# Antibody Fv variants against a Sulfolobales TusA family sulfurtransferase

The site on this TusA family sulfurtransferase from Sulfolobales poses a mixed chemical problem. Nonpolar side chains on helix and strand lie among aspartates and exposed backbone groups, so a binder must cover greasy surface while compensating the polar groups it removes from water.

Target sequence: MPQTFTLDLRGKSCDEFMVEISKVLVAMKPGDVLSLTADSDRILCTHQLLKNAPRYLFKGDVVGDHAEITIRRIR

Starting Fv: VH: QVQLQESGPGLVKPSQTLSLTCSFSGFSLSSSRMGVGWIRQPSGKGLEWLAYINYKDKKGYNPSLKSRLTISKDTSKNQVSLKITSVTAADTAVYFCARDVMRIYFYWGQGTLVTVSS VL: DIQMTQSTSSLSASVGDRVTITCRASQRIGDYLAWYQQKPGKAVKLLIYYANLDKSGVPSRFSGSGSGTDYTLTISSLQQEDFATYFCQQTKNLPLTFGQGTKLEIK

A model of the two together, with the target as the first chain:
């Protein structure tokens, strides 16, 4: 059964943010989802991390004062 | 819900200063890592970037107009202002403000028409 | 300054067609490209950022691709509401610059 992991990483630097999500990404199985709340400019950090990792797809949007980011492992 | 709205004078005489205000809601420059930018569109033409200001008061201006542009913010009122000095007919356009996140404009206002005419 | 060129100013297609709109940068801009939709009387809408990332709420029929200097926006099955003008924008260097726009007309 696919799992959804949830993190609130507001206030983290880009480096801290990438470290924290990487810990979860390596534990995810195909079909799993990581749901994030983060500072708005962390959409860029997520893109930088994942642009060469095609087993993950992510979407993000800027909502109020923060970003909501969803990462799915597809393979 | 993020919303932005432009307000301006509608009509400005040549050589005067054009003042525009962007009022926004659903986010705050003081608590977010975001900015506001200004873009204009002359009738029948494309979009021209003018300026941005971010939460740390960092500013950028289009160099073709830099000497005439001033951007500022009032964080307590959720407002950003743009002034354009010494206007001519070439400054006639629809003016947009938009929410700037890392040079991407995620949400735009509806635009306000400014006409420069005697 | 980085010039953005949309060589097609207007394009006609039928509902259900697959449509591509192209954009070329005067120098390499990597993934630093966004696509916008402008309809008369409506606020401009962000569709795609970083060349291929969908903004939340954008229909799945919209997709972006490309890298380097050449980029496309694809509408996989054109709908009546997709009549609009589409602009690309480079986000790499100041001044930020836009393509001239491609007006999509539905037959």
């Amino acid at each position: 059964m696919p799992q959804t992991f949830t993190l609130d990483l507001r206030g983290k630097s880009c480096d801290e943010f990438m470290v924290e999500i990487s810990k979860v990404l390596v534990a995810m199985k195909p079909g799993d989802v990581l749901s994030l709340t983060a500072d708005s400019d962390r959409i860029l950090c997520t893109h930088q991390l994942l642009k060469n990792a095609p087993r993950y797809l992510f979407k993000g949007d800027v909502v109020g004062d923060h970003a909501e980011i969803t990462i799915r492992r597809i393979r | 819900q993020v919303q932005l709205q432009e307000s301006g004078p509608g009509l400005v005489k040549p050589s005067q200063t054009l003042s525009l205000t962007c009022s926004f809601s659903g986010f705050s420059l003081s608590s977010s890592r975001m900015g506001v930018g200004w873009i204009r569109q002359p009738s029948g033409k494309g979009l021209e970037w003018l300026a941005y200001i971010n939460y740390k008061d960092k500013k950028g201006y289009n160099p073709s107009l830099k000497s005439r542009l001033t951007i500022s913010k009032d964080t307590s009122k959720n407002q950003v202002s743009l002034k354009i000095t010494s206007v001519t007919a070439a400054d006639t356009a629809v003016y947009f403000c938009a929410r700037d996140v890392m040079r991407i404009y995620f949400y735009w206002g509806q635009g306000t028409l400014v006409t420069v005419s005697s | 300054d980085i010039q953005m060129t949309q060589s097609t100013s207007s394009l006609s297609a039928s509902v259900g067609d697959r449509v591509t709109i192209t954009c070329r940068a005067s120098q390499r801009i990597g993934d630093y490209l966004a696509w916008y939709q402008q309809k008369p009387g409506k606020a401009v809408k962000l569709l795609i950022y970083y060349a291929n990332l969908d903004k939340s709420g954008v229909p799945s029929r919209f997709s972006g691709s490309g890298s380097g200097t050449d980029y496309t926006l694809t509408i996989s099955s054109l709908q009546q509401e997709d009549f609009a003008t589409y602009f690309c924008q480079q986000t790499k260097n100041l001044p930020l610059t836009f393509g001239q726009g491609t007006k999509l007309e539905i037959k």

Numbering is sequential along each chain and follows no antibody scheme. All structures and effects on binding are computed predictions, presumably reasonable but not measured.

## Trial 1: light-chain tyrosine 49 to phenylalanine

Against the starting design, the tyrosine 49 to phenylalanine variant wins on predicted affinity. This framework tyrosine contacts target Ile43 and hydrogen bonds to the Gly60 backbone. Phenylalanine gives up that bond and lies against target Ile43, Phe58 and Gly60, suggesting that the patch suits a wholly nonpolar ring. The variant becomes the running best.

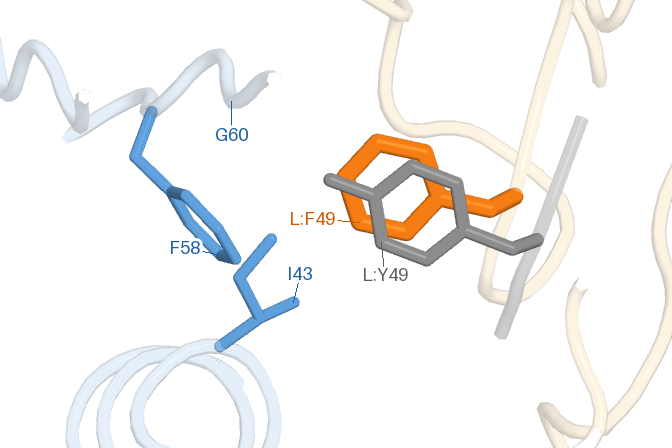
Light-chain tyrosine 49 (gray) to phenylalanine (orange), with target Ile43, Phe58 and Gly60 (blue). Throughout, dashed lines are the polar contacts of just the one model drawn; the discussion ignores those that don't recur across predictions.

## Trial 2: heavy-chain serine 28 to threonine and valine 101 to phenylalanine; light-chain tyrosine 50 to tryptophan

For these edits together, the prediction is no difference from the running best. In CDR-H3, Phe101 reaches beyond target Val62 to Ser40 and Ile43, while CDR-H1 position 28 loses its backbone hydrogen bond to target Asp65. In CDR-L2, Trp50 covers target Ile43, Leu44 and His47, as tyrosine does. Gains and losses may cancel, and the edits are not kept.

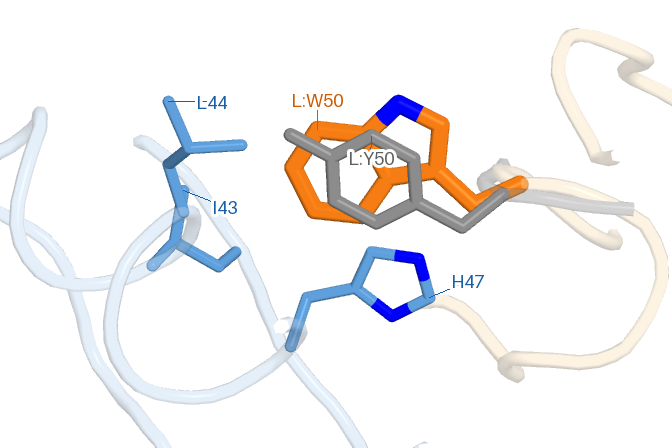
Light-chain tyrosine 50 to tryptophan, with target Ile43, Leu44 and His47.

## Trial 3: heavy-chain arginine 33 to lysine; light-chain phenylalanine 49 to tyrosine and aspartate 54 to leucine

This combination decreases the binder's predicted affinity. Lysine shifts the CDR-H1 salt bridge from target Asp41 to Asp39. Light-chain Tyr49 retains only target Ile43, and CDR-L2 Leu54 loses the aspartate's contact with target Lys59. Reversing the first trial's edit could alone explain the decline, so the other effects remain unclear.

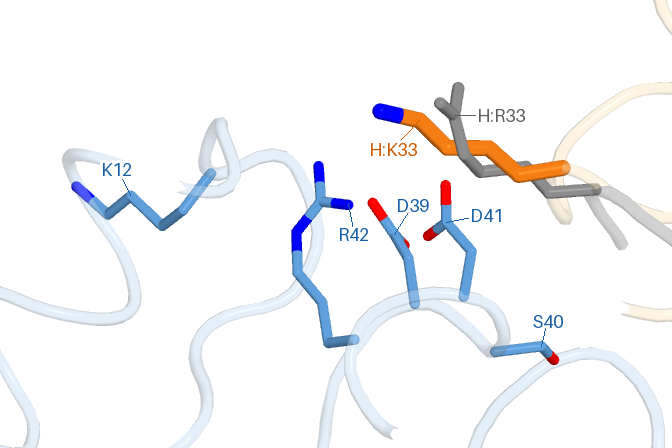
Heavy-chain arginine 33 to lysine, with target Asp39, Asp41 and Arg42.

## Trial 4: heavy-chain serine 32 to glutamine

The modelled interaction of the serine 32 to glutamine variant loses strength against the running best. Either CDR-H1 residue touches target Asp65, but heavy-chain Arg33 now loses target Asp39 and light-chain Phe49 loses target Phe58. The longer side chain may nudge the Fv out of register.

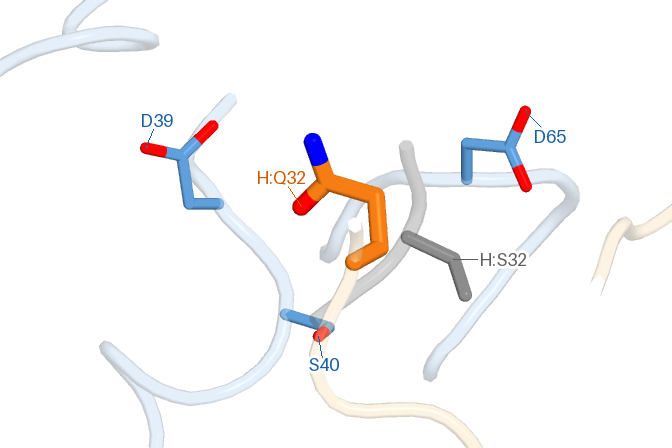
Heavy-chain serine 32 to glutamine, with target Asp39, Ser40 and Asp65.

## Trial 5: heavy-chain phenylalanine 106 to valine and tyrosine 107 to isoleucine

With these edits, the predicted association deteriorates sharply. In the running best, CDR-H3 Phe106 spans target Ile43, Asp61 and Val62, and its neighbor Tyr107 hydrogen bonds to target Asp61. The variant cannot be placed reliably on the target. Its branched aliphatic side chains lack both the rings' reach and the hydroxyl, plausibly removing an anchor.

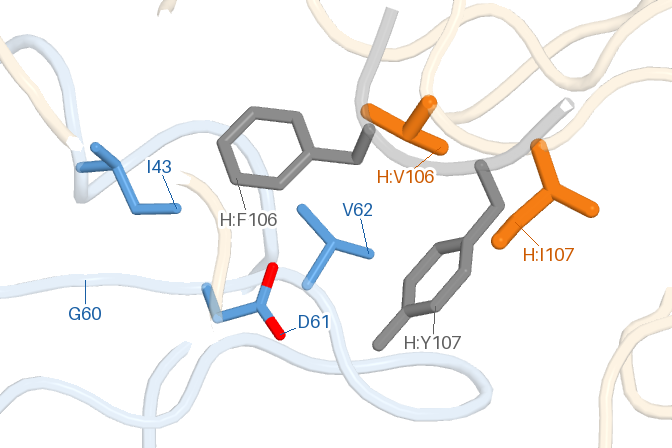
Heavy-chain phenylalanine 106 to valine and tyrosine 107 to isoleucine, with target Ile43, Asp61 and Val62.

## Trial 6: light-chain phenylalanine 49 to tyrosine and lysine 55 to alanine

This variant's computed affinity is lower than that of the running best. Light-chain Tyr49 trades packing against target Ile43, Phe58 and Gly60 for a hydrogen bond to the Gly60 backbone. Alanine removes the CDR-L2 salt bridge to target Asp61. Losing that charge pair may add to the tyrosine's cost, but its share is not isolated.

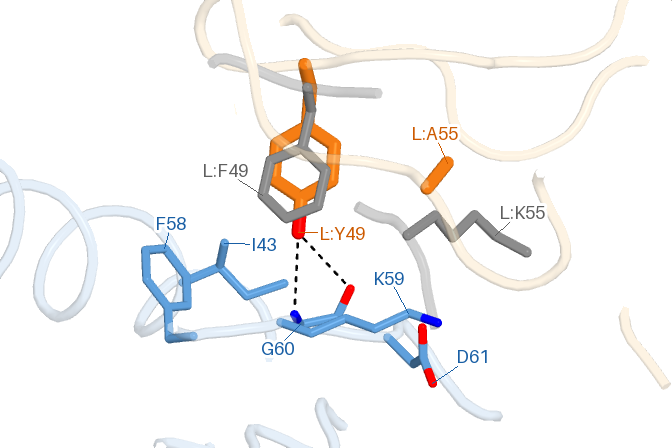
Light-chain phenylalanine 49 to tyrosine and lysine 55 to alanine, with target Ile43, Phe58, Gly60 and Asp61.

## Trial 7: heavy-chain serine 28 to tyrosine and methionine 102 to asparagine; light-chain leucine 53 to threonine

Against the running best, this variant wins on predicted affinity by a wide margin. Heavy-chain Tyr28 keeps the backbone bond to target Asp65, and CDR-L2 Thr53 still meets target Phe58. CDR-H3 Asn102 only grazes target Asp41 and Leu44, where methionine packs.

Elsewhere, heavy-chain Tyr107 gains contact with target Val62, and light-chain Ser56 adds a hydrogen bond to the target Gly60 backbone. A closer fit along the strand may contribute, although these modest changes hardly explain so large a gain. All three edits are carried forward, with none individually credited.

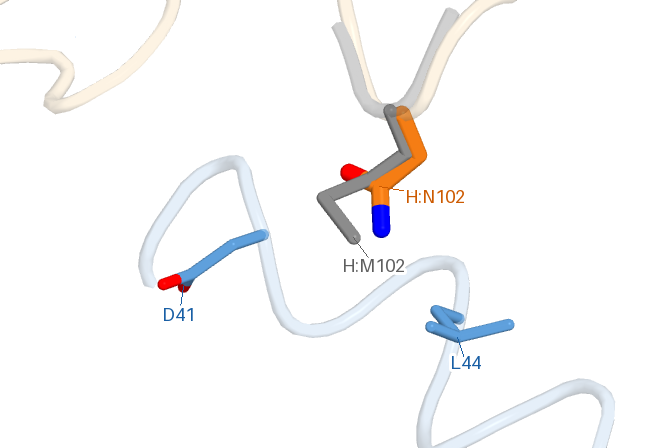
Heavy-chain methionine 102 to asparagine, with target Asp41 and Leu44.

## Trial 8: light-chain aspartate 31 to tyrosine and tyrosine 50 to tryptophan

For this pair, the prediction is much worse binding. CDR-L1 Tyr31 still touches target His47 but lacks the aspartate's hydrogen bond. Light-chain Trp50 extends to target Phe58, which light-chain Phe49 relinquishes. Because the same tryptophan appears in the neutral second trial, the lost hydrogen bond is the likelier cause, though the backgrounds differ.

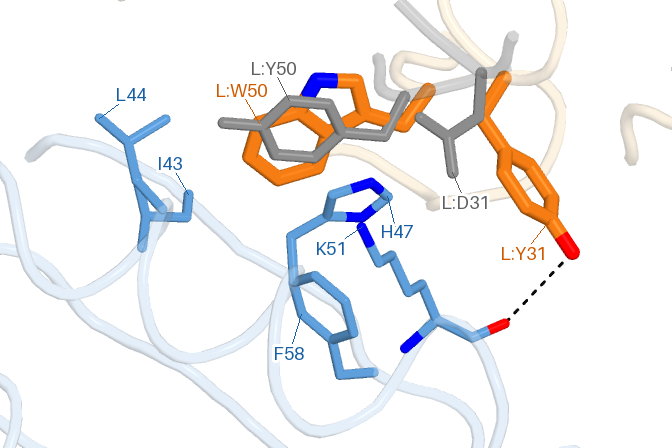
Light-chain aspartate 31 to tyrosine and tyrosine 50 to tryptophan, with target Ile43, Leu44, His47 and Phe58.

## Trial 9: heavy-chain methionine 34 to isoleucine

The methionine 34 to isoleucine edit does not appreciably alter predicted affinity. This CDR-H1 position keeps target Ser40 and releases Asp41. Heavy-chain Ser32 gains a backbone hydrogen bond to target Ser40, while heavy-chain Phe106 loses target Ile43. Methionine appears replaceable, but the running best stands.

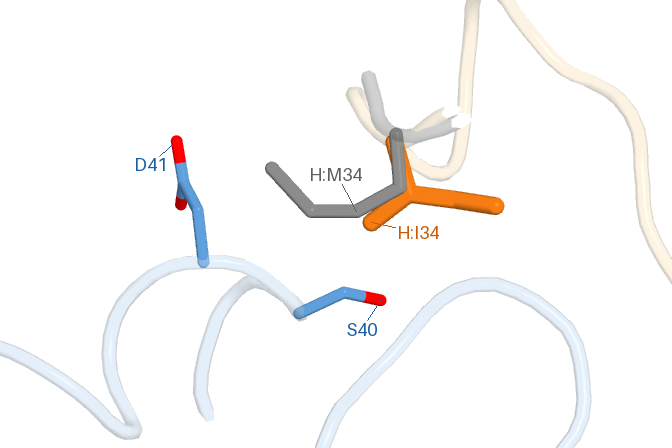
Heavy-chain methionine 34 to isoleucine, with target Ser40 and Asp41.

## Trial 10: heavy-chain asparagine 102 to methionine and phenylalanine 106 to glutamine; light-chain aspartate 31 to asparagine

The modelled interaction loses much of its strength against the running best. No dependable bound arrangement emerges, so the new contacts are unknown. Polar glutamine probably substitutes poorly for the ring between target Ile43 and Val62. However, the methionine undoes part of the seventh trial and the asparagine neutralizes the partner of target His47, so either could contribute.

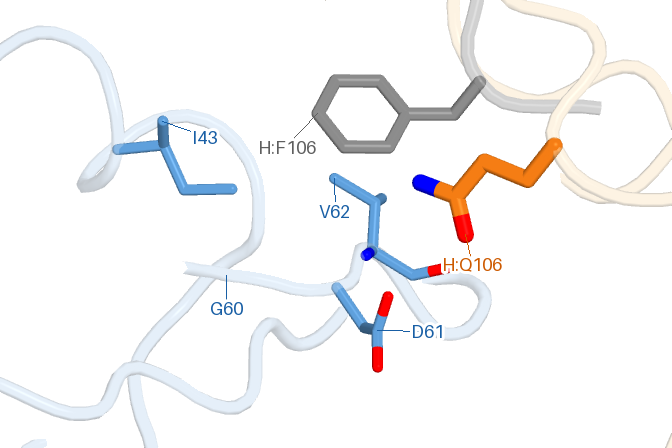
Heavy-chain phenylalanine 106 to glutamine, with target Ile43, Asp61 and Val62.

## Trial 11: heavy-chain tyrosine 28 to tryptophan and tyrosine 107 to phenylalanine

With these edits, association is expected to deteriorate greatly. Heavy-chain Trp28 preserves the backbone bond to target Asp65. Heavy-chain Phe107, lacking the hydroxyl, cannot hydrogen bond to target Asp61 and scarcely reaches it or Val62. The hydroxyl may therefore both satisfy the carboxylate and hold the ring against the strand.

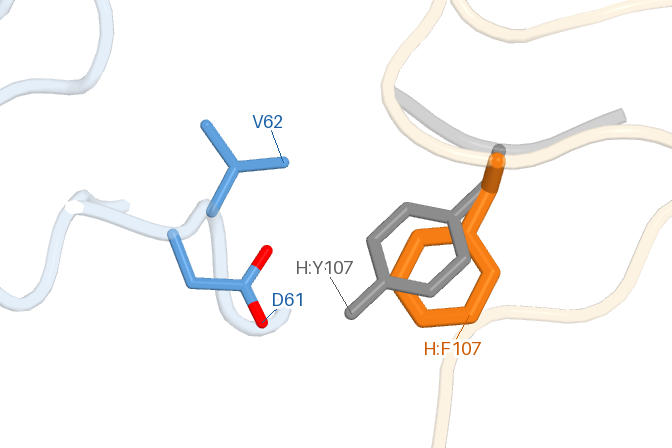
Heavy-chain tyrosine 107 to phenylalanine, with target Asp61 and Val62.

## Trial 12: heavy-chain valine 101 to tyrosine

The valine 101 to tyrosine variant has far lower computed affinity than the running best. Valine touches only target Val62, whereas tyrosine adds Ser40, Asp41 and Ile43 and bonds to the Ser40 backbone. Meanwhile, heavy-chain Tyr28, Ser31 and Ser32 all lose contacts with target Asp65. Since phenylalanine is tolerated within the second trial's combination, accommodating ring and hydroxyl together may be what displaces CDR-H1. More local contact can thus accompany a poorer interface.

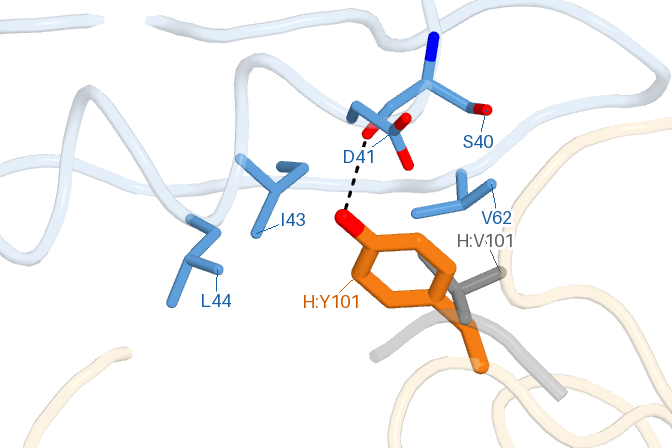
Heavy-chain valine 101 to tyrosine, with target Ser40, Asp41, Ile43 and Val62.

## Trial 13: heavy-chain arginine 33 to proline and tyrosine 107 to histidine; light-chain tyrosine 32 to arginine

Against the running best, this variant loses heavily on predicted affinity. Proline rests against target Ser40 and Asp41 but forfeits the arginine's salt bridges to Asp39 and Asp41. Histidine makes no lasting contact in place of those with target Asp61 and Val62. CDR-L1 Arg32 loses the hydrogen bond to target Gln48 and merely brushes Leu44. CDR-H1 contacts with target Asp65 also lapse, so the cost may be widely shared.

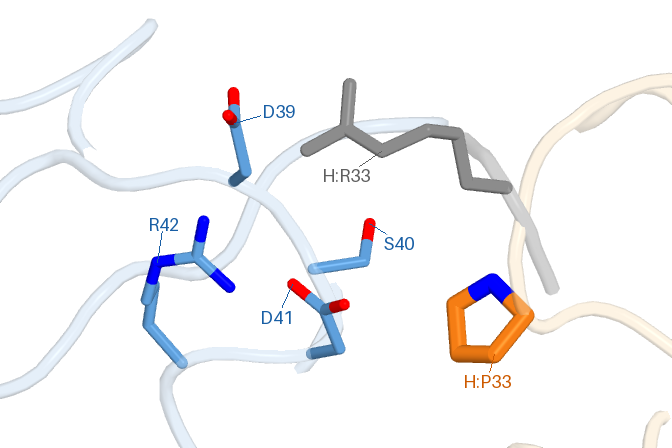
Heavy-chain arginine 33 to proline, with target Asp39, Ser40 and Asp41.

## Trial 14: heavy-chain methionine 34 to arginine; light-chain tyrosine 32 to glutamate and tyrosine 50 to leucine

The prediction for this combination is far worse binding. Arginine forms a salt bridge with target Asp41, but glutamate loses the bond to target Gln48. Leucine keeps target Leu44 and His47 while missing Ile43. The new charge pair evidently does not rescue the variant, and removing two light-chain rings may account for the decline.

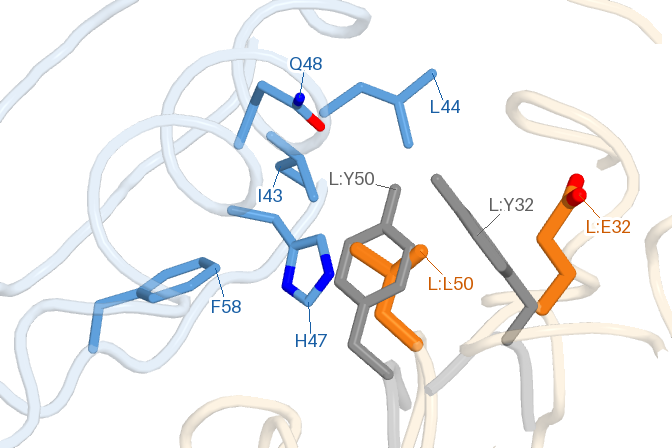
Light-chain tyrosine 32 to glutamate and tyrosine 50 to leucine, with target Ile43, Leu44, His47 and Gln48.

## Trial 15: heavy-chain valine 101 to alanine and tyrosine 107 to phenylalanine

These edits greatly decrease the binder's predicted affinity. The shorter alanine hardly reaches target Val62, and phenylalanine again loses the bond to target Asp61 and most of its packing. As in the eleventh trial, light-chain Ser56 also loses a bond to the target Gly60 backbone. The recurrence implicates the tyrosine hydroxyl, although neither trial removes it alone.

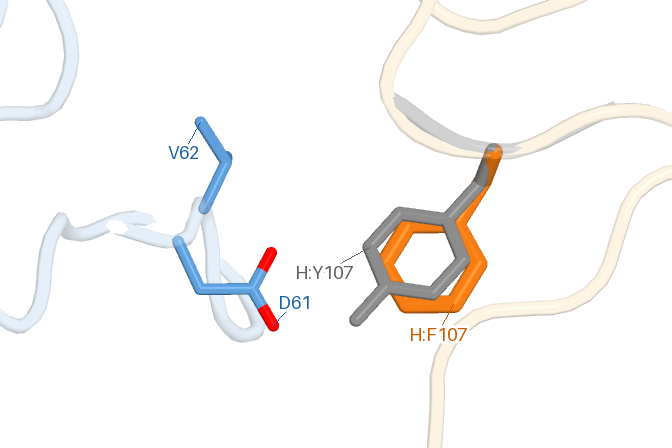
Heavy-chain tyrosine 107 to phenylalanine, with target Asp61 and Val62.

## Trial 16: light-chain serine 56 to leucine

The modelled interaction of the serine 56 to leucine variant keeps about the strength of the running best. This CDR-L2 residue retains its main-chain bond to target Gly60 and exchanges its side-chain bond for packing against target Lys59, Gly60, Asp61 and Glu68. Covering such charged surface probably brings little hydrophobic benefit, and the edit is not kept.

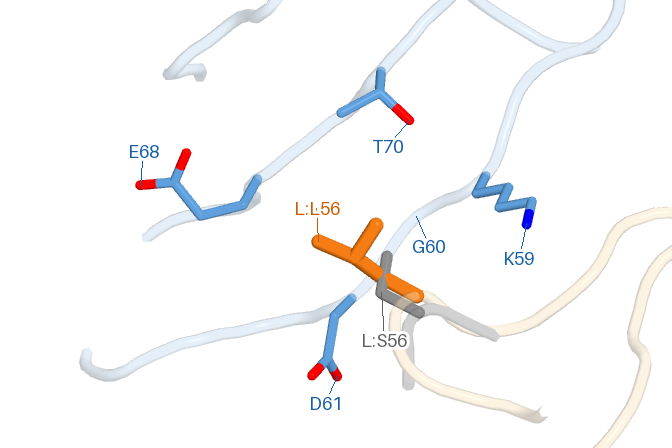
Light-chain serine 56 to leucine, with target Lys59, Gly60, Asp61 and Glu68.

## Trial 17: heavy-chain serine 32 to alanine and methionine 34 to glutamate

With these edits, the predicted association improves. Alanine maintains contact with target Asp65. Glutamate loses target Ser40 and sits beside Asp41, a normally repulsive pairing that does not explain the gain. The loop may instead settle better, since heavy-chain Arg33 adds a backbone hydrogen bond to target Ser40 and packing against Asp41. Heavy-chain Val101 also reaches target Ser40, although heavy-chain Arg99 loses target Val62 and Gly64. Both edits are kept, and their separate effects are unknown.

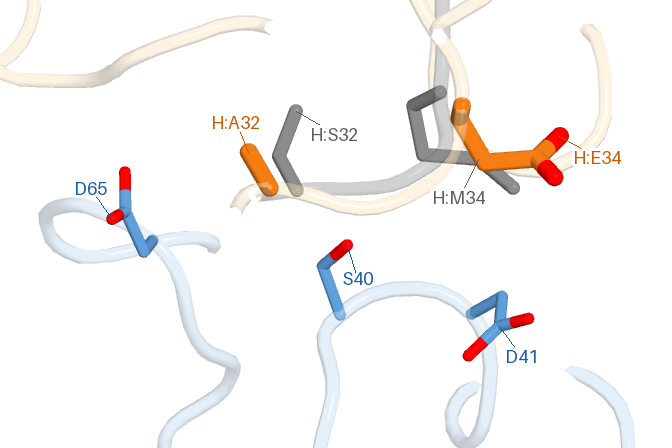
Heavy-chain serine 32 to alanine and methionine 34 to glutamate, with target Ser40, Asp41 and Asp65.

## The resulting design

The overall best design comes from trial 17 and is predicted to bind far better than the start. It carries heavy-chain Tyr28, Ala32, Glu34 and Asn102 with light-chain Phe49 and Thr53. In its modelled complex, heavy-chain Asn102 lies against target Asp41 and Leu44 and hydrogen bonds to the Leu44 backbone.

Final Fv: VH: QVQLQESGPGLVKPSQTLSLTCSFSGFYLSSAREGVGWIRQPSGKGLEWLAYINYKDKKGYNPSLKSRLTISKDTSKNQVSLKITSVTAADTAVYFCARDVNRIYFYWGQGTLVTVSS VL: DIQMTQSTSSLSASVGDRVTITCRASQRIGDYLAWYQQKPGKAVKLLIFYANTDKSGVPSRFSGSGSGTDYTLTISSLQQEDFATYFCQQTKNLPLTFGQGTKLEIK

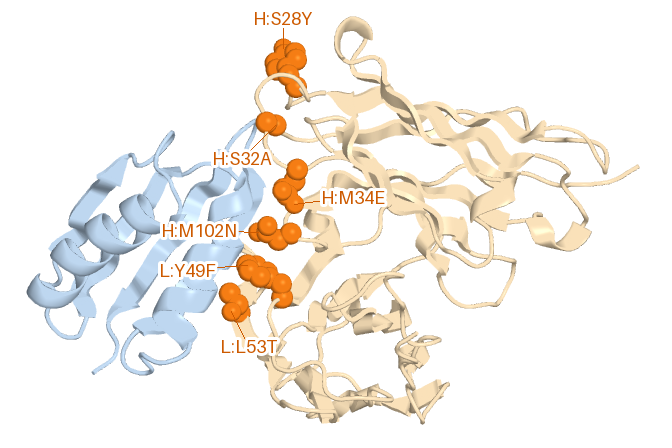
The final complex, with the target pale blue, the binder pale orange and side chains that differ from the start as orange spheres.

## What this target wants from a binder

The predictions favor aromatic cover over target Ile43, Leu44, Phe58 and Val62, supplied by heavy-chain Phe106 and light-chain Phe49 and Tyr50. The value of a hydroxyl depends on its surroundings: phenylalanine is preferred at light-chain 49, whereas tyrosine appears preferred at heavy-chain 107, facing target Asp61.

Around these rings, the favored designs pair heavy-chain Arg33 with target Asp39 and Asp41, light-chain Lys55 with target Asp61, and light-chain Asp31 with target His47. They keep a small residue at heavy-chain 32, beside target Asp65, and valine at heavy-chain 101. Heavy-chain Tyr28 and Asn102 with light-chain Thr53 are favored as a set, as are heavy-chain Ala32 and Glu34.

The predictions disfavor glutamine at heavy-chain 32 and tyrosine at heavy-chain 101. Every variant that replaces heavy-chain Phe106 or Tyr107 also fares much worse, although always with multiple edits. Extra packing or a new salt bridge is generally not expected to help when it comes at the expense of established hydrogen bonds.